# Shaping an antibody against a dynein light chain

The target is a dynein light chain from the ciliate class Oligohymenophorea, and the binder is an antibody Fv. The site spans a helix bearing both acidic and basic side chains, along with neighboring strands and loops that mix hydrophobic and charged groups.

Target sequence: MASNQQQKEDPKEQQQQYKTFMGARVLWPPECADDILEGAIRETQDALKKFEIAREGQKIAEHLKKYMDDHFDPYWHVFFGKNFGCQAVHNKNRFIYFYIEKTAFLMYQTQ

Starting antibody: VH: EVQLVQSGAEVKKPGSSVKVSCKASGGTSIYGIVSWVRQAPGQGLEWMGAIDTFDGDTNYAQKFQGRVTITADESTSTAYMELSSLRSEDTAVYYCARQEHLVPGVTYWGQGTLVTVSS VL: NFMLTQPHSVSESPGKTVTISCTRSSGKIRILLLQWYQQRPGSAPTTVIYEGSKRPSGVPDRFSGSIDSSSNSASLTISGLKTEDEADYYCQSQEMFSLHLIFGGGTKLTVL

In silico complex, binder last:
Amino acid sequence: MASNQQQKEDPKEQQQQYKTFMGARVLWPPECADDILEGAIRETQDALKKFEIAREGQKIAEHLKKYMDDHFDPYWHVFFGKNFGCQAVHNKNRFIYFYIEKTAFLMYQTQ
Amino acid sequence: EVQLVQSGAEVKKPGSSVKVSCKASGGTSIYGIVSWVRQAPGQGLEWMGAIDTFDGDTNYAQKFQGRVTITADESTSTAYMELSSLRSEDTAVYYCARQEHLVPGVTYWGQGTLVTVSS
Amino acid sequence: NFMLTQPHSVSESPGKTVTISCTRSSGKIRILLLQWYQQRPGSAPTTVIYEGSKRPSGVPDRFSGSIDSSSNSASLTISGLKTEDEADYYCQSQEMFSLHLIFGGGTKLTVL
Repeated sequence: MASNQQQKEDPKEQQQQYKTFMGARVLWPPECADDILEGAIRETQDALKKFEIAREGQKIAEHLKKYMDDHFDPYWHVFFGKNFGCQAVHNKNRFIYFYIEKTAFLMYQTQ
Repeated sequence: EVQLVQSGAEVKKPGSSVKVSCKASGGTSIYGIVSWVRQAPGQGLEWMGAIDTFDGDTNYAQKFQGRVTITADESTSTAYMELSSLRSEDTAVYYCARQEHLVPGVTYWGQGTLVTVSS
Repeated sequence: NFMLTQPHSVSESPGKTVTISCTRSSGKIRILLLQWYQQRPGSAPTTVIYEGSKRPSGVPDRFSGSIDSSSNSASLTISGLKTEDEADYYCQSQEMFSLHLIFGGGTKLTVL
């Protein structure tokens, strides 16, 4: 699970929350502009219909990275899977983390 | 082909409760986001609430908060809506509507369940 | 907490074109969160347009949808009208992080 970049808070405030948008469970609150988040989720859904995730994961990653770079400016990085950790420096308001069913999708932009 | 089959018409007295079922048939699951939408005679569509069957997350329209409960049972591929404290204005056709996670805009509707509330 | 406003009724002759509008009262109309449903008398609704302009399989291409950002509205256009198109039409949208489906009041299309 990708973590919030903010400093540690009260233990009660450390609970991760998700809210549903267009069939995706989005890490709440999102650290991404609404239009970018919307495009990322929709394109991910299209990619999952077009490619088999178990066999064509690289094609999905390449497709999503190209989409994000073309539509929302480079340089985006795309990861997905069932269980992973991440620590990254990214541009402000350019960090995307959501689940479609059991698969987590992590995208962030760097300079 | 996705088919949603709802339970049959019901006649209820004011103050009672009704529980309507919505079953996915044809070897499919109830998987996705299931909304309940009602339509009073001669009226438009009114959203009551929804459940995401993946994680059980629910959301209810403020008008029905406290009177409606939406659940799902994955083992039987069935979603349920229970409306309590029925009044005559609750007379309506009740629809379940299912949206898949990958194409949530395309909605599949059950055939509707007429609930008549009269003394 | 927005409303979707539709004309109460529209009518047009077979073979002609009709447009049904859907205006959002507050907040930006979002194409990806905008659907149109057709409901024939005695039947459940069916999706004719999703994501503002896309057609589900089996919906004829004479049904089209569009968004006008300047008027904060959507339009359903039906060309080559047929008597079978006589139905109630509803637009539907929602807030970005809400499961709450908001429906327009519906438009009765009469094909004369």

All structures and effects on binding described here are computed predictions, not measurements. "Heavy-chain" and "light-chain" always refer to the antibody, whose residues are numbered sequentially along each chain. Each trial alters the template, meaning the best design so far.

## The helix and the loops facing it

Heavy-chain Leu102, in CDR-H3, rests against target Gln45, Leu48, Lys49 and Ile100 and has a backbone hydrogen bond with target Arg42. What happens on changing Leu102 to Arg?

The substitution is predicted to be very harmful, and Leu stays. The antibody can no longer be placed reliably on the target. A long, positive side chain probably fits poorly on a hydrophobic patch flanked by basic residues.

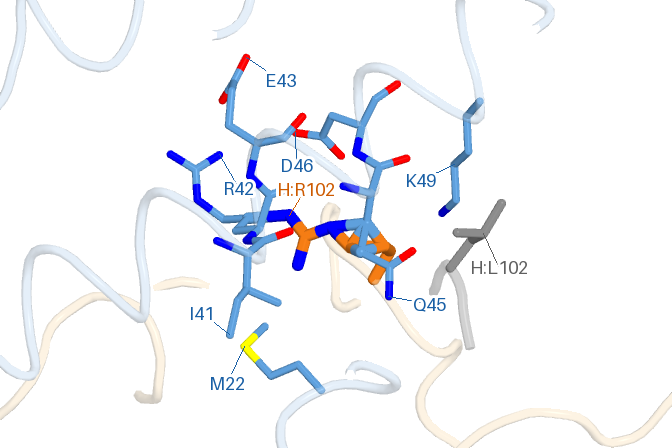
Heavy-chain Leu102 to Arg, with the old side chain in gray, the new in orange, and target residues including Arg42, Gln45 and Lys49 in blue. Here and below, any dashes link polar atoms that lie close in one sampled model; some don't hold up in repeat predictions, and the text doesn't count them.

Light-chain Arg30, in CDR-L1, forms salt bridges with target Asp35 and Glu38. What does reversing its charge, Arg30 to Glu, do?

This variant is predicted to bind far more weakly and is set aside. No dependable arrangement of the complex emerges, plausibly because attraction to the acidic end of the helix turns into repulsion.

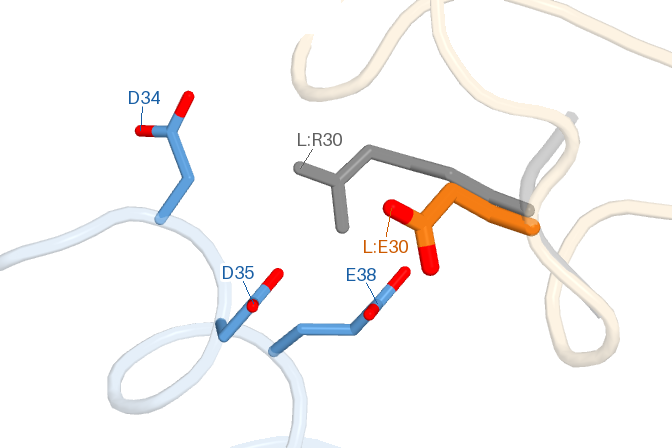
Light-chain Arg30 to Glu, laid onto the earlier design's pose beside target Asp34, Asp35 and Glu38.

## The strands and their neighboring loops

Heavy-chain Phe54, in CDR-H2, touches target Arg25, Glu101 and Lys102. Light-chain Phe97, in CDR-L3, sits among target Lys19, Phe21, Val26, Trp28 and Leu37. How do Phe54 to Ile and Phe97 to Tyr fare together?

The pair is predicted to improve binding, and both enter the template. Ile54 retains target Glu101 and Lys102. Tyr97 trades target Val26 for Pro30, hydrogen-bonds to Asp34, and pairs backbone to backbone with Thr20, as light-chain Ser98 now does too. Heavy-chain Asp55 gains a salt bridge to target Arg25, while some contacts lapse, including the bond between heavy-chain Leu102 and target Arg42. Tyrosine's hydroxyl may add a polar anchor while preserving aromatic packing, but neither substitution can be credited alone.

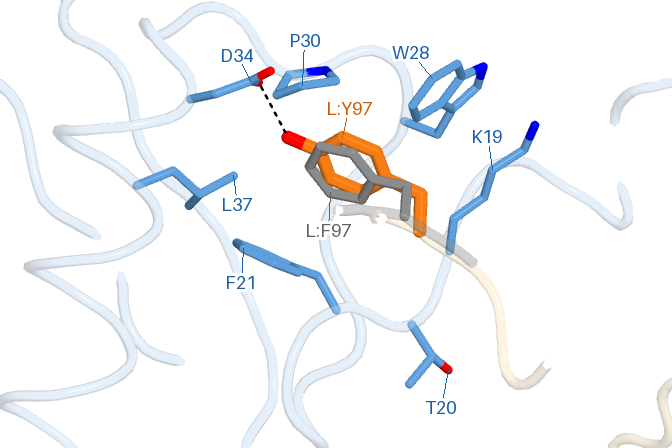
Light-chain Phe97 to Tyr among target Lys19, Thr20, Phe21, Trp28, Pro30, Asp34 and Leu37.

Farther along CDR-L3, light-chain Leu99 lies against target Thr20. What follows from Leu99 to Pro?

The result is a poorer predicted binder, so Leu remains. Proline makes no lasting target contact, and heavy-chain His101 loses its hydrogen bond to target Glu101. Proline's shorter reach or constrained backbone may be responsible.

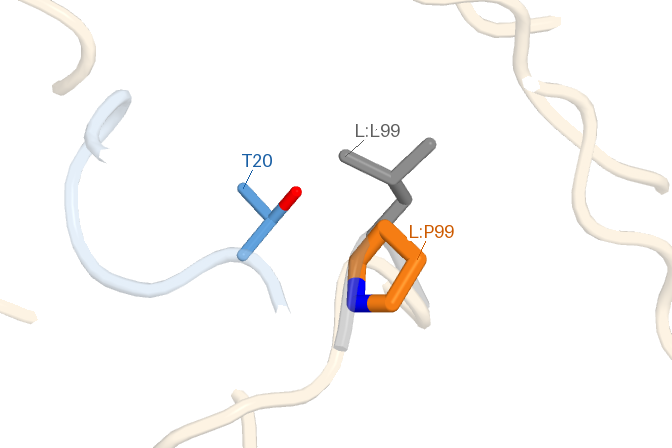
Light-chain Leu99 to Pro beside target Thr20.

Heavy-chain Asp55, in CDR-H2, now has its salt bridge with target Arg25. How does Asp55 to Ser affect binding?

It is predicted to be harmless but brings no clear gain, and the template keeps Asp. Serine still touches Arg25, while heavy-chain Asp57 takes over the salt bridge and heavy-chain Tyr31 loses contact with target Glu101. The neighboring acid probably compensates for the one removed.

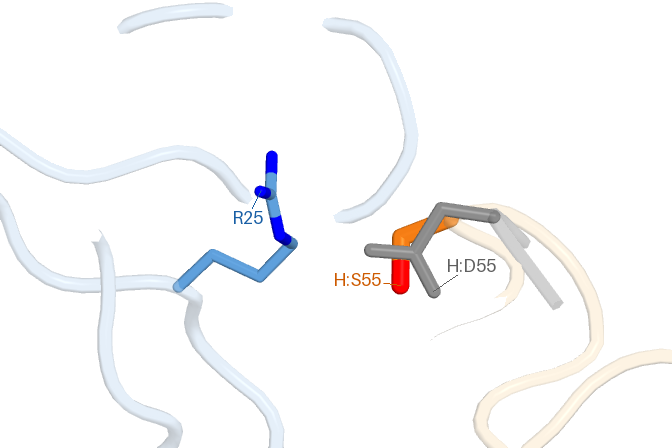
Heavy-chain Asp55 to Ser beside target Arg25.

## The helix and the loop around target Glu101

Heavy-chain Leu102 at this stage contacts target Gln45, Leu48 and Lys49. What would you expect from Leu102 to Asp?

It is predicted to impair binding severely and is dropped. The modelled complex is too uncertain to read for contacts. Although an acid could in principle pair with Lys49, losing nonpolar surface and stripping water from a charge probably cost more.

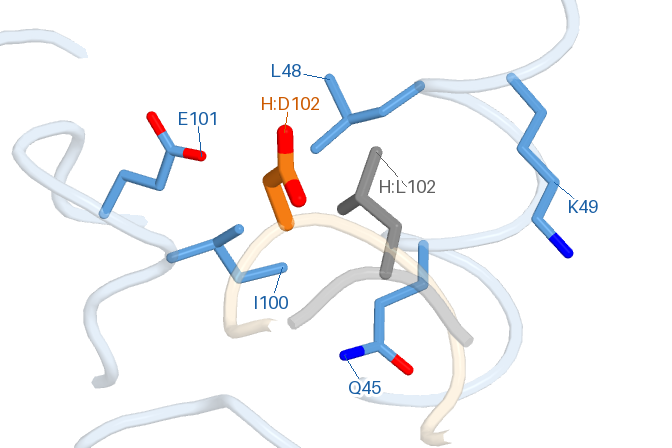
Heavy-chain Leu102 to Asp with target Gln45, Leu48, Lys49, Ile100 and Glu101.

Light-chain Glu51, in CDR-L2, makes a salt bridge with target Arg42. Where does Glu51 to Tyr lead?

The variant is predicted to bind about as tightly as the template, which stays as it is. The ring lies against target Met22 and Arg42, and light-chain Lys54 is no longer near the like charge of Arg42, though light-chain Tyr97 loses target Pro30. New packing and reduced repulsion may offset the missing salt bridge.

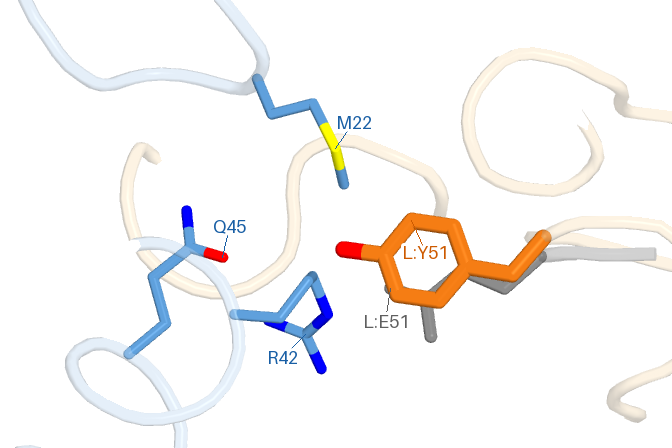
Light-chain Glu51 to Tyr with target Met22, Arg42 and Gln45.

Heavy-chain His101, in CDR-H3, touches and hydrogen-bonds to target Glu101 and has a backbone hydrogen bond with target Gln45. What comes of His101 to Asn?

Weaker binding is predicted, and His is retained. Asparagine preserves the backbone bond and still touches Glu101, but without the hydrogen bond. Heavy-chain Asp52 gains a bond to target Thr20, while heavy-chain Tyr31 and Ile54 and light-chain Tyr97 lose some packing. Histidine's size and geometry seem better matched to the glutamate.

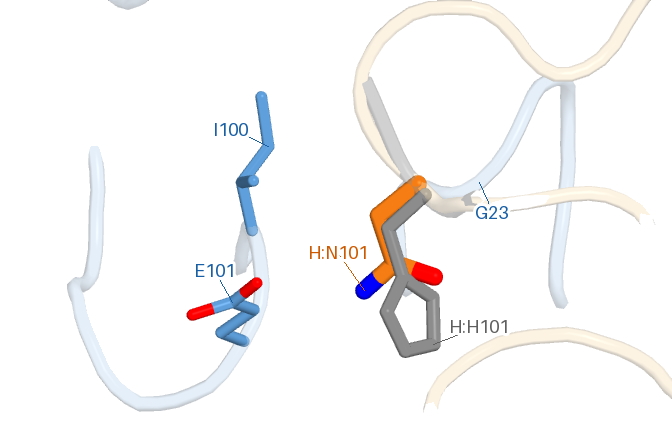
Heavy-chain His101 to Asn with target Gly23, Ile100 and Glu101.

## Between the helix and target Phe21 and Met22

Light-chain Met96, in CDR-L3, contacts target Phe21 and Asp34. What is the effect of Met96 to Phe?

The substitution is predicted to be harmful and is not kept. Phenylalanine touches the same residues, so the local contacts do not explain the result. Heavy-chain His101 loses its hydrogen bond to target Glu101, which may mean the rigid ring shifts the wider fit.

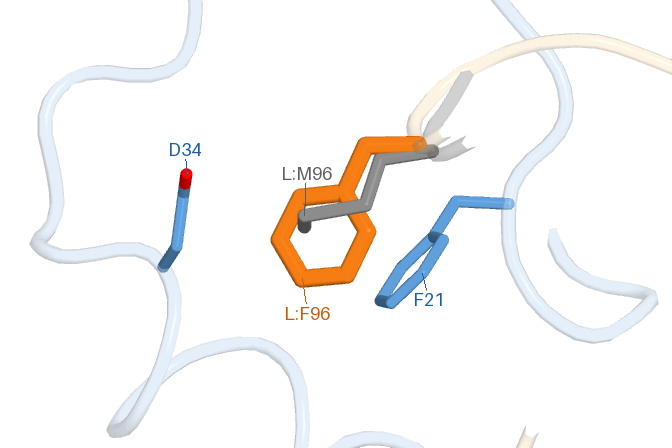
Light-chain Met96 to Phe beside target Phe21 and Asp34.

Return to light-chain Glu51 and its salt bridge with target Arg42. What about Glu51 to Gln, similar in shape but neutral?

Gln makes a poorer predicted binder, and Glu stays. The new side chain only grazes target Met22. Heavy-chain Pro104 gains contact with target Gln45, but heavy-chain Leu102 loses target Lys49 and light-chain Tyr97 loses target Pro30. Glutamine apparently gives up the charge pairing without the packing that tyrosine offers in exchange.

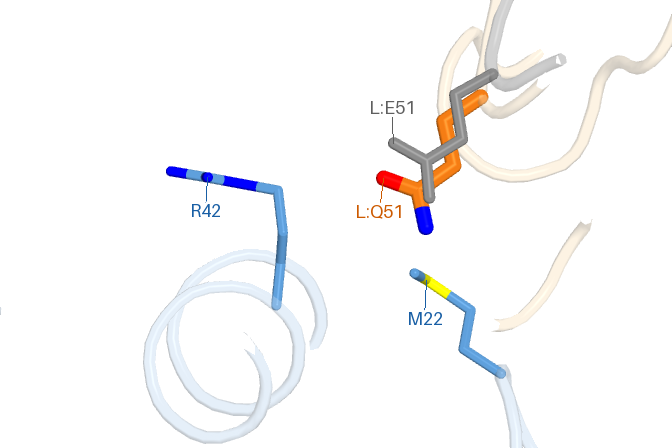
Light-chain Glu51 to Gln with target Met22 and Arg42.

Light-chain Tyr97 nestles among target Lys19, Phe21, Trp28, Pro30 and Leu37, with hydrogen bonds to Thr20 and Asp34. How does the design respond to Tyr97 to Asp?

It is predicted to bind much more weakly, so Tyr remains. Aspartate forms a salt bridge with Lys19 and touches Trp28, but the other contacts vanish. Light-chain Ser98 also loses its backbone bond to target Thr20, and light-chain Arg30 its bridge to target Asp35. The new charge pair seems a poor exchange for a ring that fills a largely hydrophobic pocket.

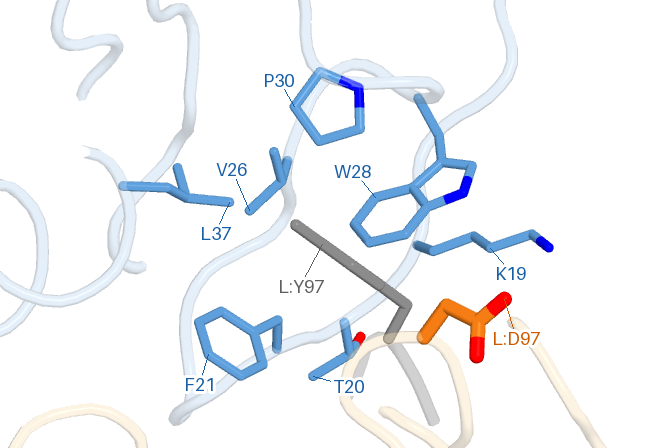
Light-chain Tyr97 to Asp among target residues including Lys19, Phe21, Trp28 and Leu37.

Light-chain Leu32, in CDR-L1, lies against target Met22, Glu38 and Arg42. What does Leu32 to Lys do in these mixed surroundings?

It is predicted to impair binding and is left behind. Lysine has the same neighbors, and target Arg42 even regains contacts with heavy-chain Leu102 and light-chain Glu51, so contacts alone give no explanation. Partly burying a positive charge near Arg42 is one possible cost.

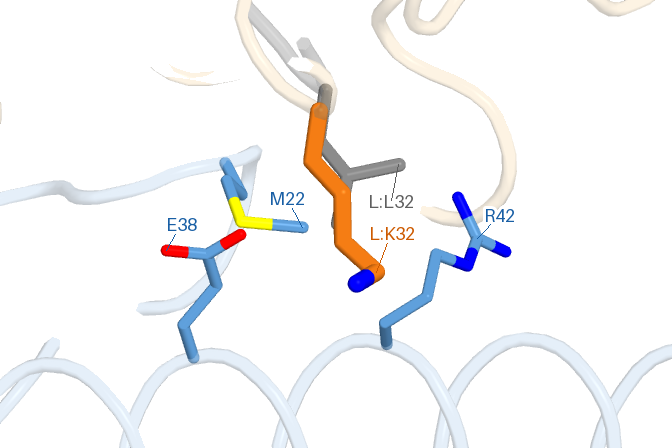
Light-chain Leu32 to Lys with target Met22, Glu38 and Arg42.

Consider again heavy-chain Leu102, against target Gln45, Leu48 and Lys49. What happens with a small, uncharged replacement, Leu102 to Ser?

This is a far poorer predicted binder, and the template is unchanged. No trustworthy placement of the antibody is found. Since Arg, Asp and Ser all fare badly, the common cause is probably the loss of leucine's hydrophobic bulk.

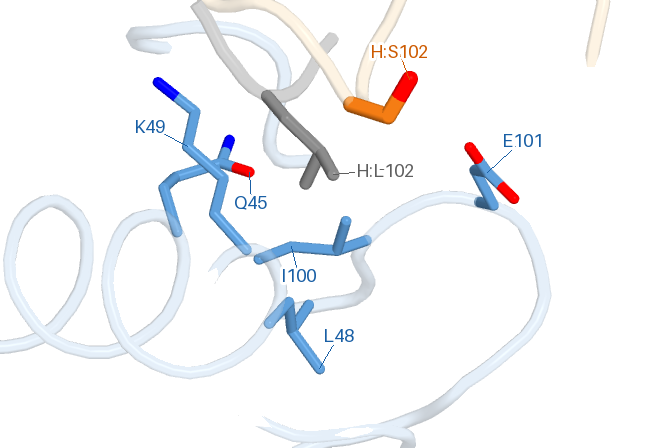
Heavy-chain Leu102 to Ser with target Gln45, Leu48, Lys49, Ile100 and Glu101.

Light-chain Leu33, in CDR-L1, touches target Met22 in the template. What do you expect of Leu33 to Met?

The substitution is predicted to be helpful and joins the template. Methionine reaches target Phe21 as well as Met22, restoring a contact that leucine makes in the starting design. Its longer, unbranched side chain probably adapts better to this nonpolar surface.

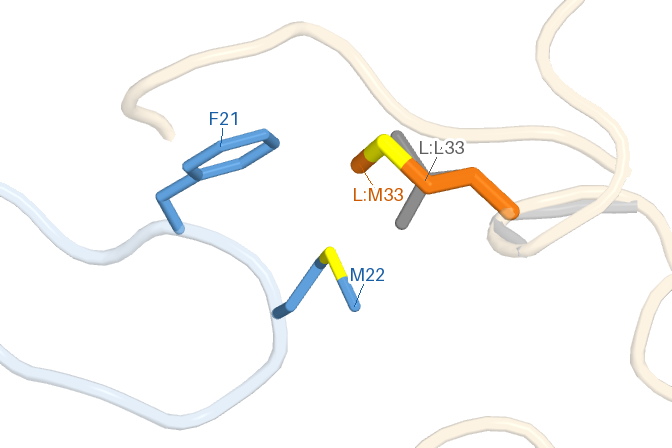
Light-chain Leu33 to Met beside target Phe21 and Met22.

Light-chain Tyr97 still occupies the pocket lined by target Phe21, Trp28 and Leu37, hydrogen-bonding to Asp34. How does Tyr97 to Arg fare?

It is predicted to impair binding greatly and is discarded. The complex has no reliable modelled structure. Arginine might pair with Asp34, but the results for both charges suggest that this pocket favors a neutral aromatic ring.

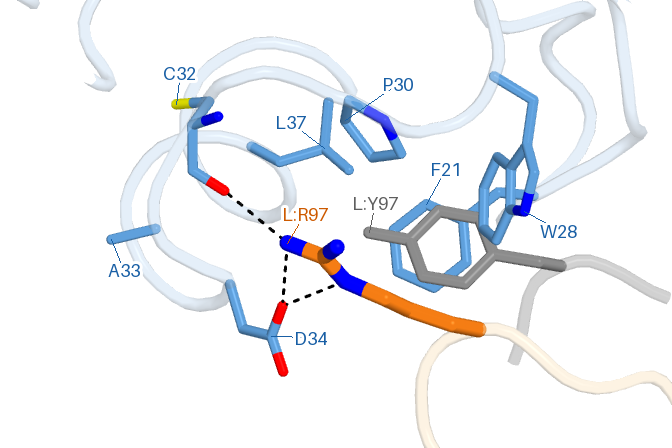
Light-chain Tyr97 to Arg among target residues including Phe21, Trp28, Asp34 and Leu37.

## The CDR-H1 and CDR-L2 edges

Heavy-chain Ile30, in CDR-H1, has no persistent contact with the target. What comes of Ile30 to Ser?

The variant is predicted to bind more tightly and becomes the template. Serine makes no lasting contact either, but other heavy-chain residues gain some: Ser29 hydrogen-bonds to target Glu101, Tyr31 meets target Lys102, and His101 meets target Gly23. The effect appears indirect, perhaps because a smaller residue lets the loop settle differently.

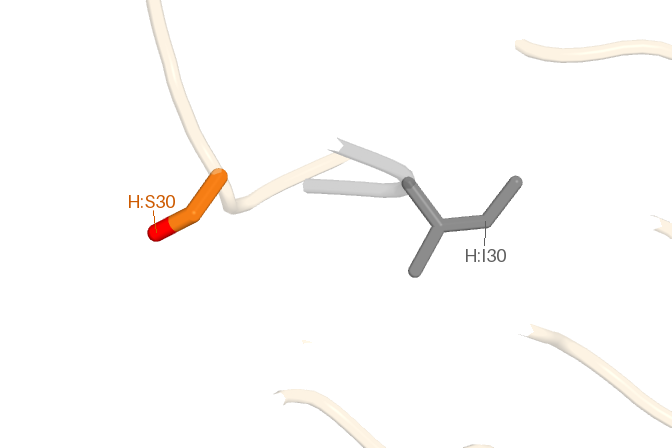
Heavy-chain Ile30 to Ser, with the old binder laid onto the new pose and no target residue close enough to draw.

Light-chain Glu51 still pairs with target Arg42. What is the effect of Glu51 to Ser?

It is predicted to be harmful, and Glu is kept. Serine hydrogen-bonds to Arg42 in place of the salt bridge. That bond probably offers less than either glutamate's charge or tyrosine's broad packing surface.

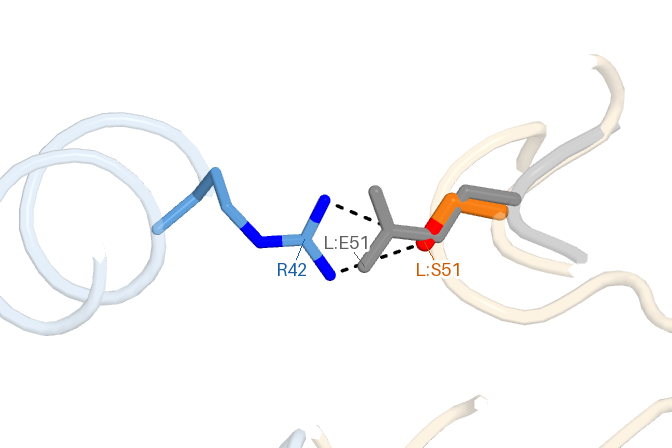
Light-chain Glu51 to Ser beside target Arg42.

## The whole interface

The best design carries heavy-chain Ile30 to Ser and Phe54 to Ile, with light-chain Leu33 to Met and Phe97 to Tyr. It is a far better predicted binder than the starting antibody, and its interface is modelled with confidence.

Final antibody: VH: EVQLVQSGAEVKKPGSSVKVSCKASGGTSSYGIVSWVRQAPGQGLEWMGAIDTIDGDTNYAQKFQGRVTITADESTSTAYMELSSLRSEDTAVYYCARQEHLVPGVTYWGQGTLVTVSS VL: NFMLTQPHSVSESPGKTVTISCTRSSGKIRILMLQWYQQRPGSAPTTVIYEGSKRPSGVPDRFSGSIDSSSNSASLTISGLKTEDEADYYCQSQEMYSLHLIFGGGTKLTVL

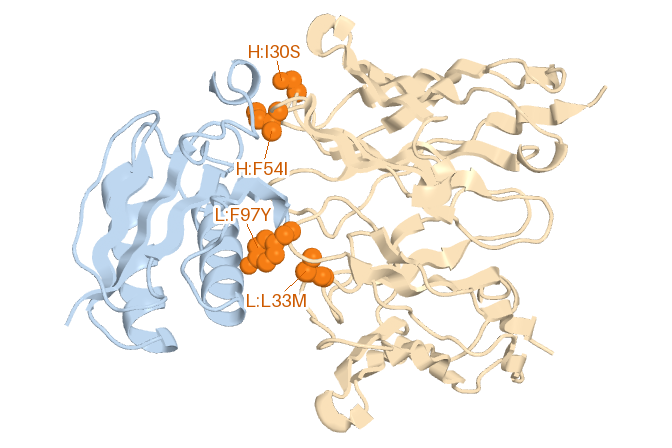
The final complex, with the target in pale blue, the antibody in pale orange, and side chains that differ from the start as orange spheres.

What does this target want from a binder? The predictions favor hydrophobic anchors: leucine at heavy-chain 102 against the helix near target Leu48, and an aromatic ring at light-chain 97 beside target Phe21 and Trp28, where tyrosine also reaches Asp34. Around target Phe21 and Met22, they favor nonpolar light-chain Leu32, Met33 and Met96.

They also favor matched polar partners: light-chain Arg30 for target Asp35 and Glu38, heavy-chain His101 for target Glu101, and light-chain Glu51 for target Arg42, with Tyr a comparable alternative to that glutamate. In the heavy chain, Ser is preferred to Ile at position 30 and tolerated at 55.

The predictions weigh most heavily against charged or small polar residues at heavy-chain 102, either charge at light-chain 97, and an acid at light-chain 30. Less severely, they disfavor Asn at heavy-chain 101 and, in the antibody's light chain, Lys at 32, Gln or Ser at 51, Phe at 96 and Pro at 99.